The target was an HPt domain-containing protein from Campylobacter.

Target sequence: MGLLEQLEIKYDLDIVGDFLTHFGIMVESLDPLIINLSRKDLFKNNIDELFRIFHNIKSASGFLQLDPIIKLSSLCEDILEEVRSKKNLYESASNELIDWLLLIADQMEIYRRDIENDEIYFHILNPKIIQIPRNLFS

Starting nanobody binder, numbered sequentially: QVQLVESGGGLVQAGGSLRLSCAASGSDSKILLMGWYRQAPGKQRDFLAVIFRVGITDYADSVKGRFTISRDNAKNTAYLQMNSLKVEDTAVYYCAAKTPGNLEYTYWGQGTQVTVSS

Predicted complex (target, then binder):
């Protein structure tokens, strides 16, 4: 029994459909926001927007008990909270942070496809994500 | 600012089990991640397992299926359950941690000896 079928048995179809639509929109918005963390004029606003997006992904996935998505978005929140708390002291994100967030975005797209393709299991977490960035700012 | 104290090491027969504990103290910050490493005589310190505050874990291939990392966030304590121990698991085992605000720095414990006899 695949992931999508399990969701549709356990939850209201309208709730599952709304989740997939909103999750897709949020995931598709990530790369432009992340890439532009190198721009001084966009850095602070994009950090705030990324934090809100991952918080929303965590909340929405939590409602449907999608554990890999909950954990990944929670990890992103932990790192972004530190970035957000210090963003006024710096002008841009480091390349290390940008590269790490792009890995996160790729993993979220994989999870999205896992659900939409009715895969039996979520793909494993890319092991490079475990190597959290040491330097957050440039 | 963070102090890590390992416990639970000792002598055990091959095939046996041992549970290590690592208590973190001296910080009012959340511990982002805790990990276990080991160092045998004349060798480099090797990664074994890591657990994040959010519950994500990873393991070295050499210990997958035999070792299990866990943590109690309320106690700031990590555990390493080691099953099916082998003589080559003999080493000093170190706890490691990272905190928010200082991600480039790794806190280390003093280590606890594990000796596996045949």
């Amino acid at each position: 029994m695949g992931l999508l079928e399990q969701l549709e048995i356990k939850y209201d179809l309208d709730i599952v459909g709304d989740f997939l639509t909103h999750f897709g929109i949020m995931v598709e918005s990530l790369d432009p926001l992340i890439i532009n963390l190198s721009r001084k004029d966009l850095f602070k606003n994009n950090i705030d927007e990324l934090f809100r997006i991952f918080h929303n992904i965590k909340s929405a996935s939590g409602f449907l008990q999608l554990d890999p998505i909950i954990k990944l978005s929670s990890l992103c929140e932990d790192i972004l909270e530190e970035v957000r708390s210090k963003k006024n002291l710096y002008e841009s994100a480091s390349n290390e942070l940008i590269d790490w967030l792009l890995l996160i975005a790729d993993q979220m797209e994989i999870y999205r496809r896992d659900i939409e393709n009715d895969e039996i299991y979520f793909h494993i977490l890319n092991p490079k994500i475990i190597q959290i960035p040491r330097n957050l700012f440039s | 600012q963070v102090q890590l104290v390992e416990s639970g090491g000792g002598l055990v027969q091959a095939g046996g089990s041992l549970r290590l504990s690592c208590a973190a103290s001296g910080s009012d910050s959340k511990i982002l991640l805790m990990g276990w490493y080991r160092q045998a005589p004349g060798k480099q310190r090797d990664f074994l397992a890591v657990i994040f505050r959010v519950g994500i874990t990873d393991y070295a291939d050499s210990v997958k299926g035999r070792f299990t990392i866990s943590r109690d966030n309320a106690k700031n304590t990590a555990y390493l359950q080691m099953n099916s121990l082998k003589v080559e698991d003999t080493a000093v085992y170190y706890c490691a941690a990272k905190t928010p605000g200082n991600l480039e720095y790794t806190y280390w414990g003093q280590g606890t000896q594990v000796t596996v006899s045949s």

Nothing was measured in the lab: every structure was predicted, and every effect was judged from the modelled interface.

## Variant 1: Four changes in CDR2 and CDR3

R53P/P100T/G101N/L103I ranked far lower than the starting design, which remained the reference. Originally, binder Arg53 formed a salt bridge with target Asp78, and the binder's Gly101 backbone hydrogen-bonded to target Glu82 and Lys86. Proline cannot supply that salt bridge, but the variant could not be placed reliably, and no single change could be blamed.

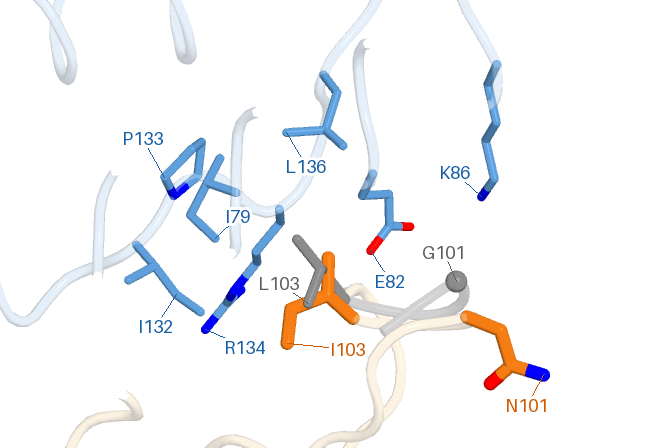
L103I/G101N laid onto the earlier pose near target Glu82, Lys86 and Leu136, with old side chains gray, new ones orange and target residues blue. Each close-up shows one of several predicted models, with close polar atoms joined by dashes; the text counts only contacts that most of the models share.

## Variant 2: Position 54 in CDR2

V54H sharply decreased predicted affinity. The valine had rested against Ser74 and Leu75 on a target helix. The larger, more polar histidine may fit that surface poorly, although its own contacts were uncertain.

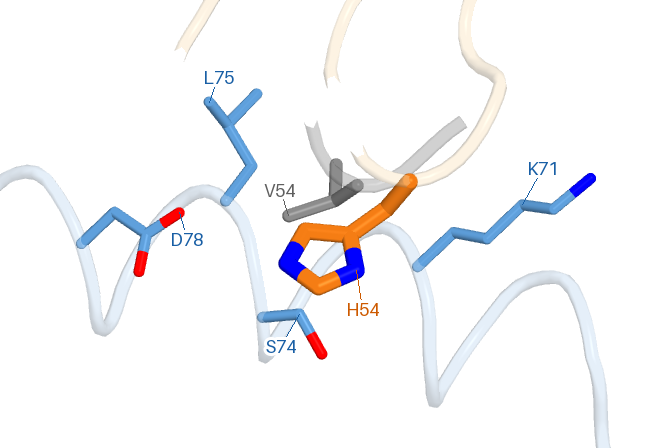
V54H beside target Ser74 and Leu75.

## Variant 3: Position 98 in CDR3

K98R ranked higher and became the reference. Lysine had merely sat near the like charge of target Arg134. Arginine also lay near that charge, but packed against Arg134 and hydrogen-bonded to the backbone of target Ile132 and Pro133. Its flat guanidinium group, rich in hydrogen-bond donors, probably suited this loop well enough to offset the repulsion. Binder Thr106 also gained a hydrogen bond to target Arg134, while binder Leu103 lost contact with target Leu136.

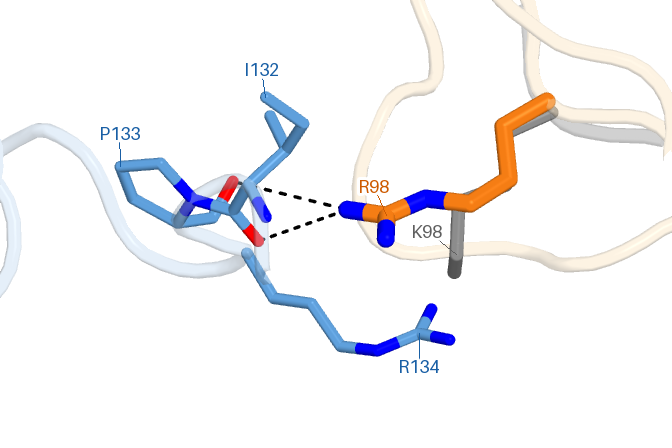
K98R with target Ile132, Pro133 and Arg134.

## Variant 4: Position 106 in CDR3

T106S gave a much poorer predicted binder. Threonine had hydrogen-bonded to target Arg134, whereas serine made no consistent contact. Both carry a hydroxyl, so threonine's extra methyl group may have helped orient it.

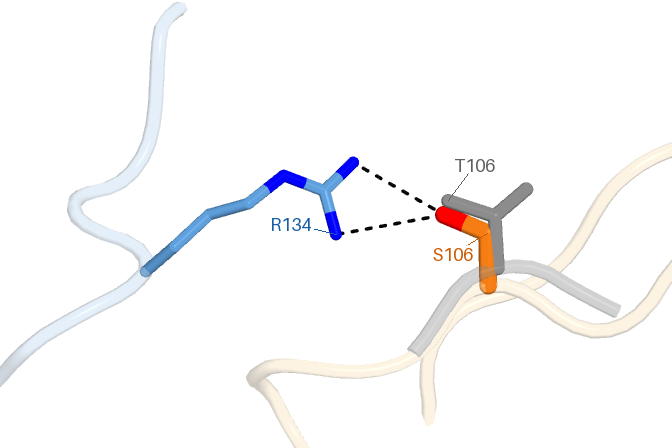
T106S near target Arg134.

## Variant 5: Positions 58, 98, 100 and 105

Predicted affinity decreased greatly with D58E/R98G/P100A/Y105D. Glycine at binder position 98 lost all of arginine's contacts with target Ile132, Pro133 and Arg134. Binder position 58 still met target Ile130, and the other two sites stayed marginal. The missing arginine was the likeliest cause, though it was not isolated here.

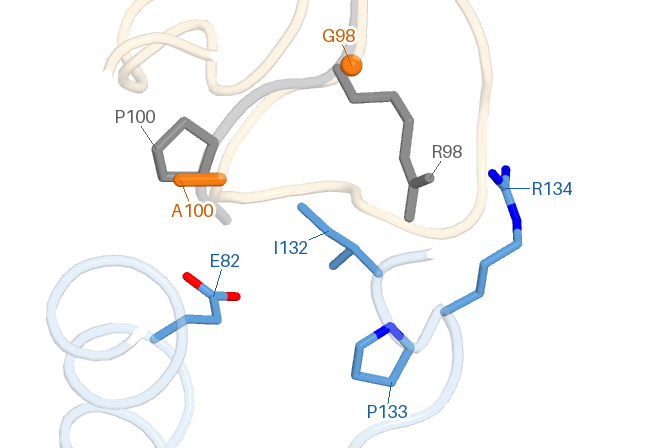
R98G/P100A with target Glu82, Ile132, Pro133 and Arg134.

## Variant 6: Positions 52, 54, 55 and 101

F52M/V54E/G55L/G101N ranked far below the reference. Binder Met52 kept phenylalanine's hydrophobic partners and added target Ile129, while binder Leu55 reached target Lys71 and Leu75, which binder Ile56 relinquished. However, binder Glu54 lost valine's packing against target Ser74 and Leu75, and binder Asn101 lost the backbone hydrogen bond to target Glu82. These losses may together have outweighed the new contacts.

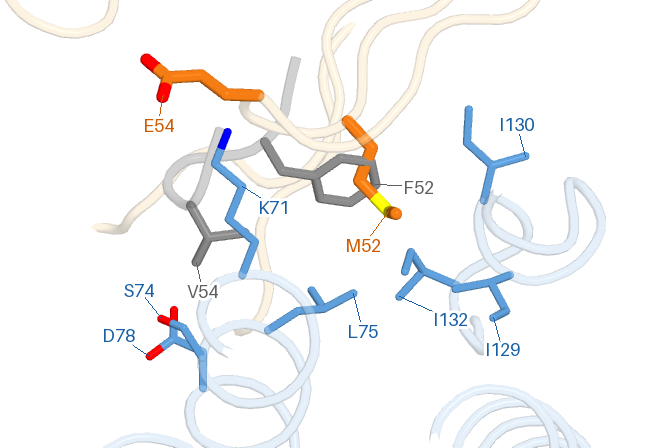
F52M/V54E near target Ser74, Leu75, Ile129, Ile130 and Ile132.

## Variant 7: Position 100 in CDR3

P100L increased predicted affinity and was carried forward with K98R. Proline had only grazed target Glu82, whereas leucine packed against target Asp78, probably because its side chain reached farther along the helix. Binder Leu32 lost its contact with that aspartate, and binder Leu103 regained target Leu136.

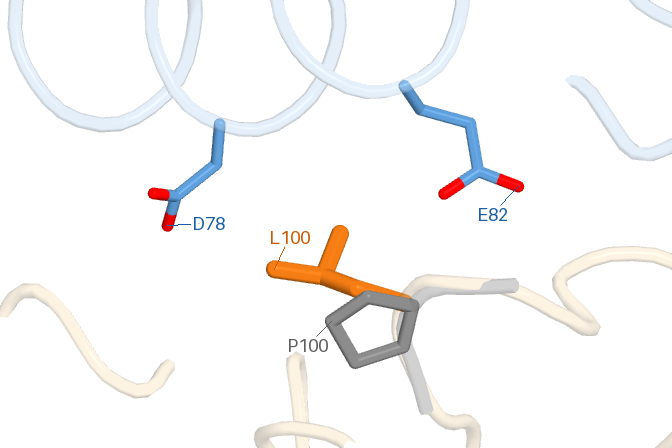
P100L beside target Asp78 and Glu82.

## Variant 8: Position 105 in CDR3

Y105L left the ranking essentially unchanged and was not kept. Both side chains only brushed target Arg134, suggesting that the aromatic ring contributed little.

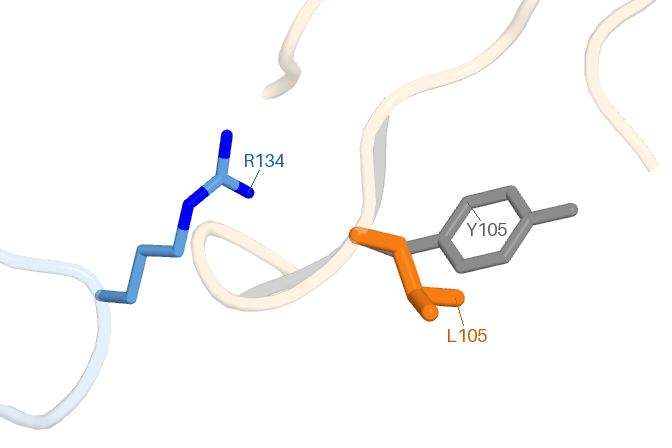
Y105L near target Arg134.

## Variant 9: Changes in all three CDRs

L33E/F52L/V54I/L103D was a far poorer predicted binder. In the reference, binder Phe52 and Val54 covered target Leu75, and binder Leu103 lay against target Leu136. Replacing two leucines with acids near hydrophobic surface may have been costly, but without a dependable model of the complex the cause remained open.

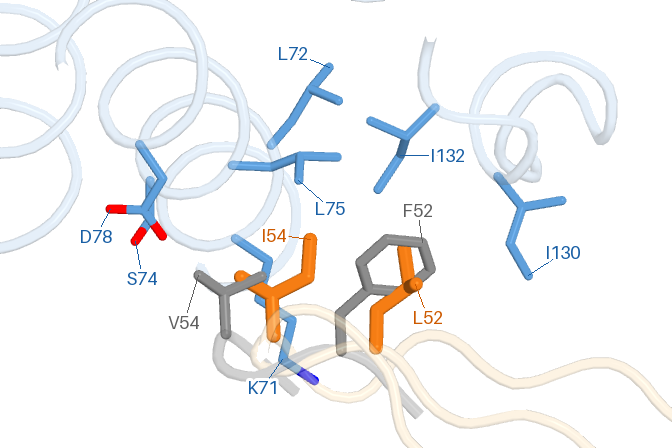
F52L/V54I near target Ser74, Leu75, Ile130 and Ile132.

## Variant 10: Position 103 in CDR3

L103V ranked lower. Valine contacted target Glu82 instead of Leu136, so the shorter side chain apparently traded a hydrophobic partner for a less suitable charged one.

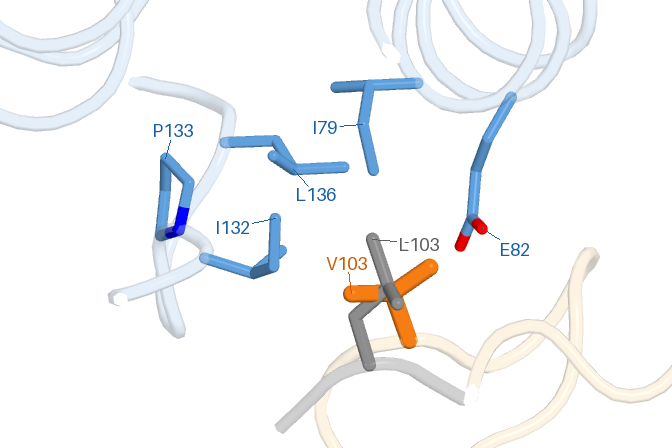
L103V with target Glu82 and Leu136.

## Variant 11: Position 101 in CDR3

Predicted affinity held about steady with G101E, and the reference stood. The binder backbone kept its hydrogen bond to target Lys86 but lost the one to target Glu82, which therefore seemed dispensable here.

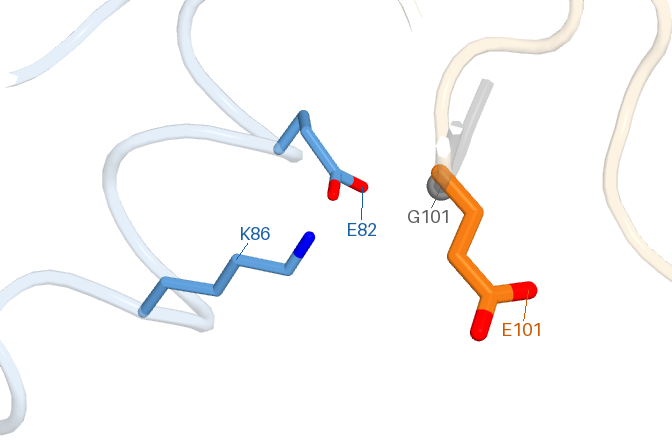
G101E beside target Glu82 and Lys86.

## Variant 12: Tyrosine at position 100

L100Y decreased predicted affinity. Tyrosine retained leucine's packing against target Asp78, added a hydrogen bond to it and contacted target Glu82. Next door, however, binder Gly101 lost its backbone hydrogen bond to target Lys86. The bulky ring may have shifted CDR3 at a cost greater than its local gains.

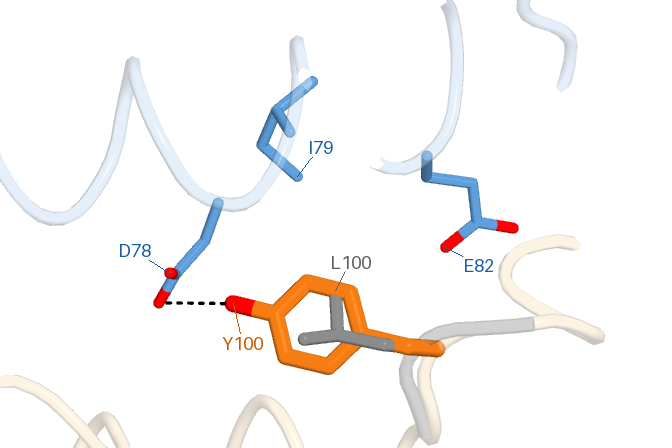
L100Y with target Asp78, Ile79 and Glu82.

## Variant 13: Serine at position 98

R98S produced a poorer predicted binder. Serine hydrogen-bonded to target Arg134 but lacked arginine's bonds to the backbone of target Ile132 and Pro133. Binder Glu104 and Thr106 also lost their hydrogen bonds to target Arg134, although the binder's Leu103 backbone gained one. Arginine thus appeared to organize a wider network along this loop.

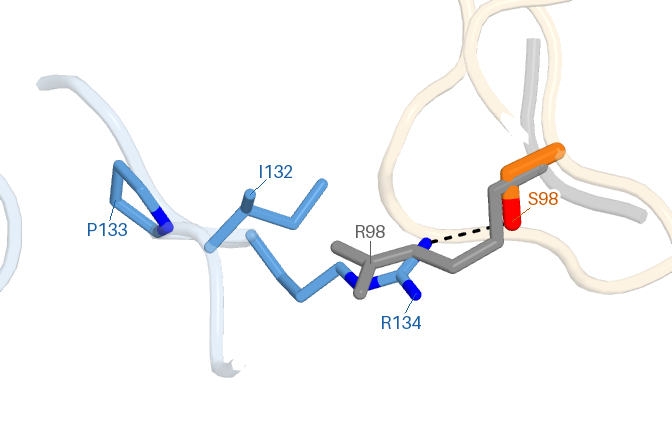
R98S with target Ile132, Pro133 and Arg134.

## Variant 14: Positions 52, 53, 101 and 106

F52L/R53S/G101S/T106E ranked higher, and all four changes joined the reference. Binder Glu106 replaced threonine's hydrogen bond to target Arg134 with a salt bridge. Binder Ser53 gave up the salt bridge to target Asp78, but Lys30 in the binder's CDR1 formed one instead.

Binder Leu52 kept only target Leu75 among phenylalanine's partners, while binder Leu33 gained target Ile132. Binder Ser101 lost both of glycine's backbone hydrogen bonds. Better charge pairing plausibly outweighed the losses, although no change could be credited alone.

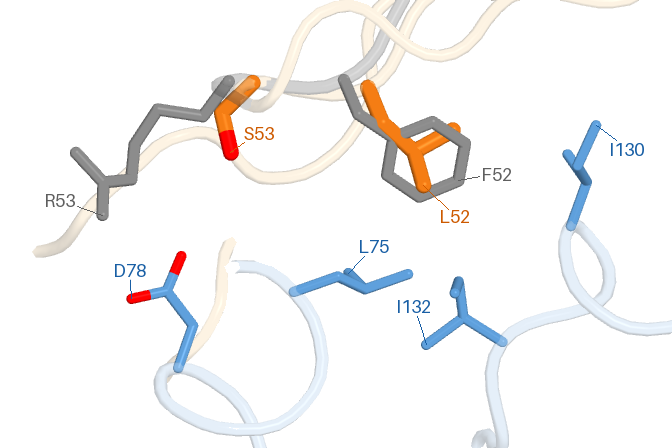
F52L/R53S near target Leu75, Asp78, Ile130 and Ile132.

## Variant 15: Position 56 in CDR2

With I56R, predicted affinity decreased steeply. Isoleucine had nestled among target Lys71, Leu125 and Ile130, of which arginine retained only Leu125. Binder Leu52 and Val54 also lost target Leu75 and Ser74, respectively. A long cation probably fitted badly on a largely hydrophobic patch bordered by lysine.

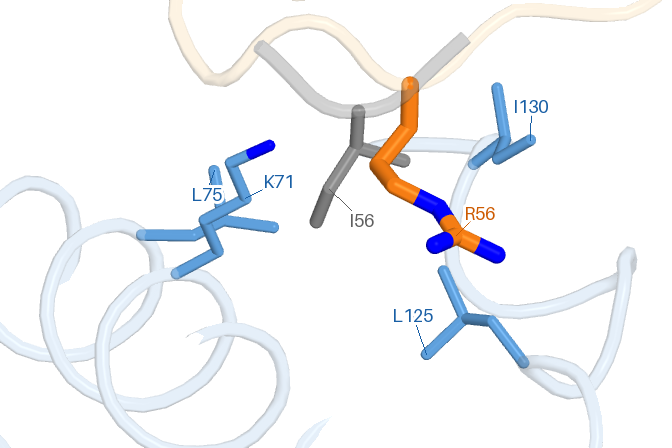
I56R with target Lys71, Leu75, Leu125 and Ile130.

## Variant 16: Positions 30, 58, 98 and 101

K30I/D58F/R98L/S101A ranked lower than the reference. Binder Ile30 lost the salt bridge to target Asp78, and binder Leu98 touched target Arg134 without arginine's hydrogen bonds to the loop backbone. Binder Phe58 added target Pro127, while binder Ala101 stayed peripheral. The extra hydrophobic contact apparently did not replace the polar interactions.

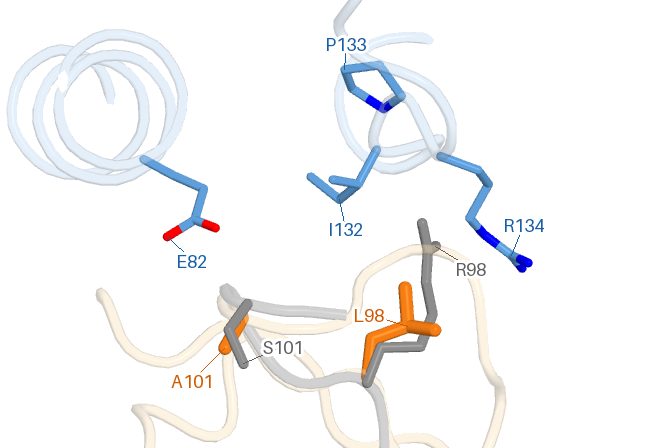
R98L/S101A near target Glu82, Ile132, Pro133 and Arg134.

## Variant 17: Position 58 in CDR2

D58G ranked about level with the reference and was not adopted. Aspartate had leaned on target Ile130, which glycine scarcely reached, suggesting that this contact mattered little.

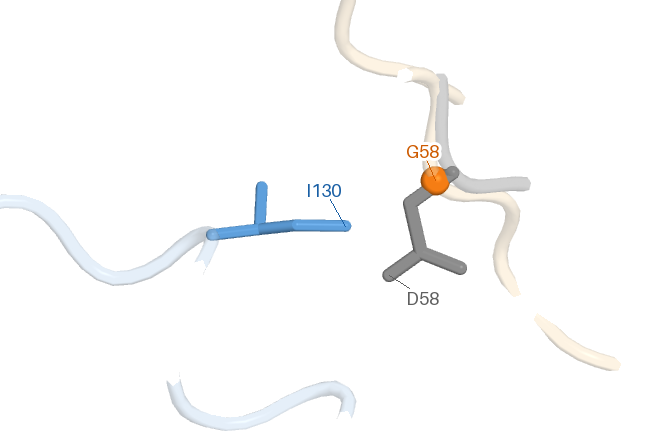
D58G beside target Ile130.

## What the predictions favored

The best design was variant 14, which carried F52L/R53S/K98R/P100L/G101S/T106E and ranked far higher than the start.

Final sequence: QVQLVESGGGLVQAGGSLRLSCAASGSDSKILLMGWYRQAPGKQRDFLAVILSVGITDYADSVKGRFTISRDNAKNTAYLQMNSLKVEDTAVYYCAARTLSNLEYEYWGQGTQVTVSS

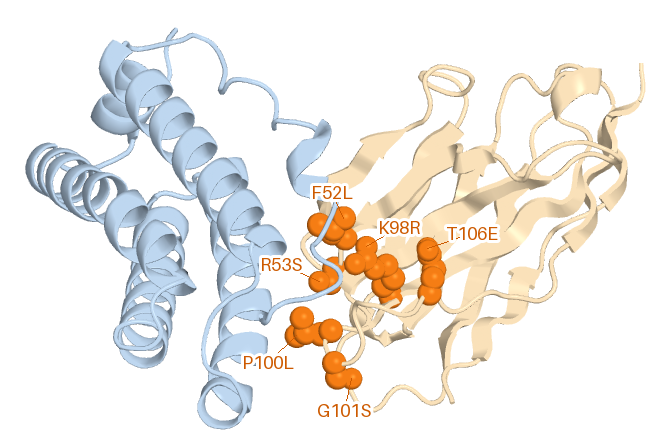
The final complex, with the target pale blue, the binder pale orange and side chains differing from the start as orange spheres.

In CDR3, the predictions favored binder Arg98 for hydrogen bonds to the backbone of target Ile132 and Pro133, with threonine or glutamate at binder position 106 engaging target Arg134. Leucine was preferred at binder position 100, against the helix bearing target Asp78, Ile79 and Glu82, and at position 103, where it reached target Leu136.

In CDR2, they favored hydrophobic side chains, particularly binder Val54 and Ile56, over the patch around target Leu75, Leu125 and Ile130. Every reference also paired target Asp78 with a binder cation, either Arg53 or Lys30.

Binder positions 58, 101 and 105 tolerated the single changes tried. The predictions argued against histidine at binder position 54, arginine at 56, tyrosine at 100, and shorter side chains at 98, 103 and 106.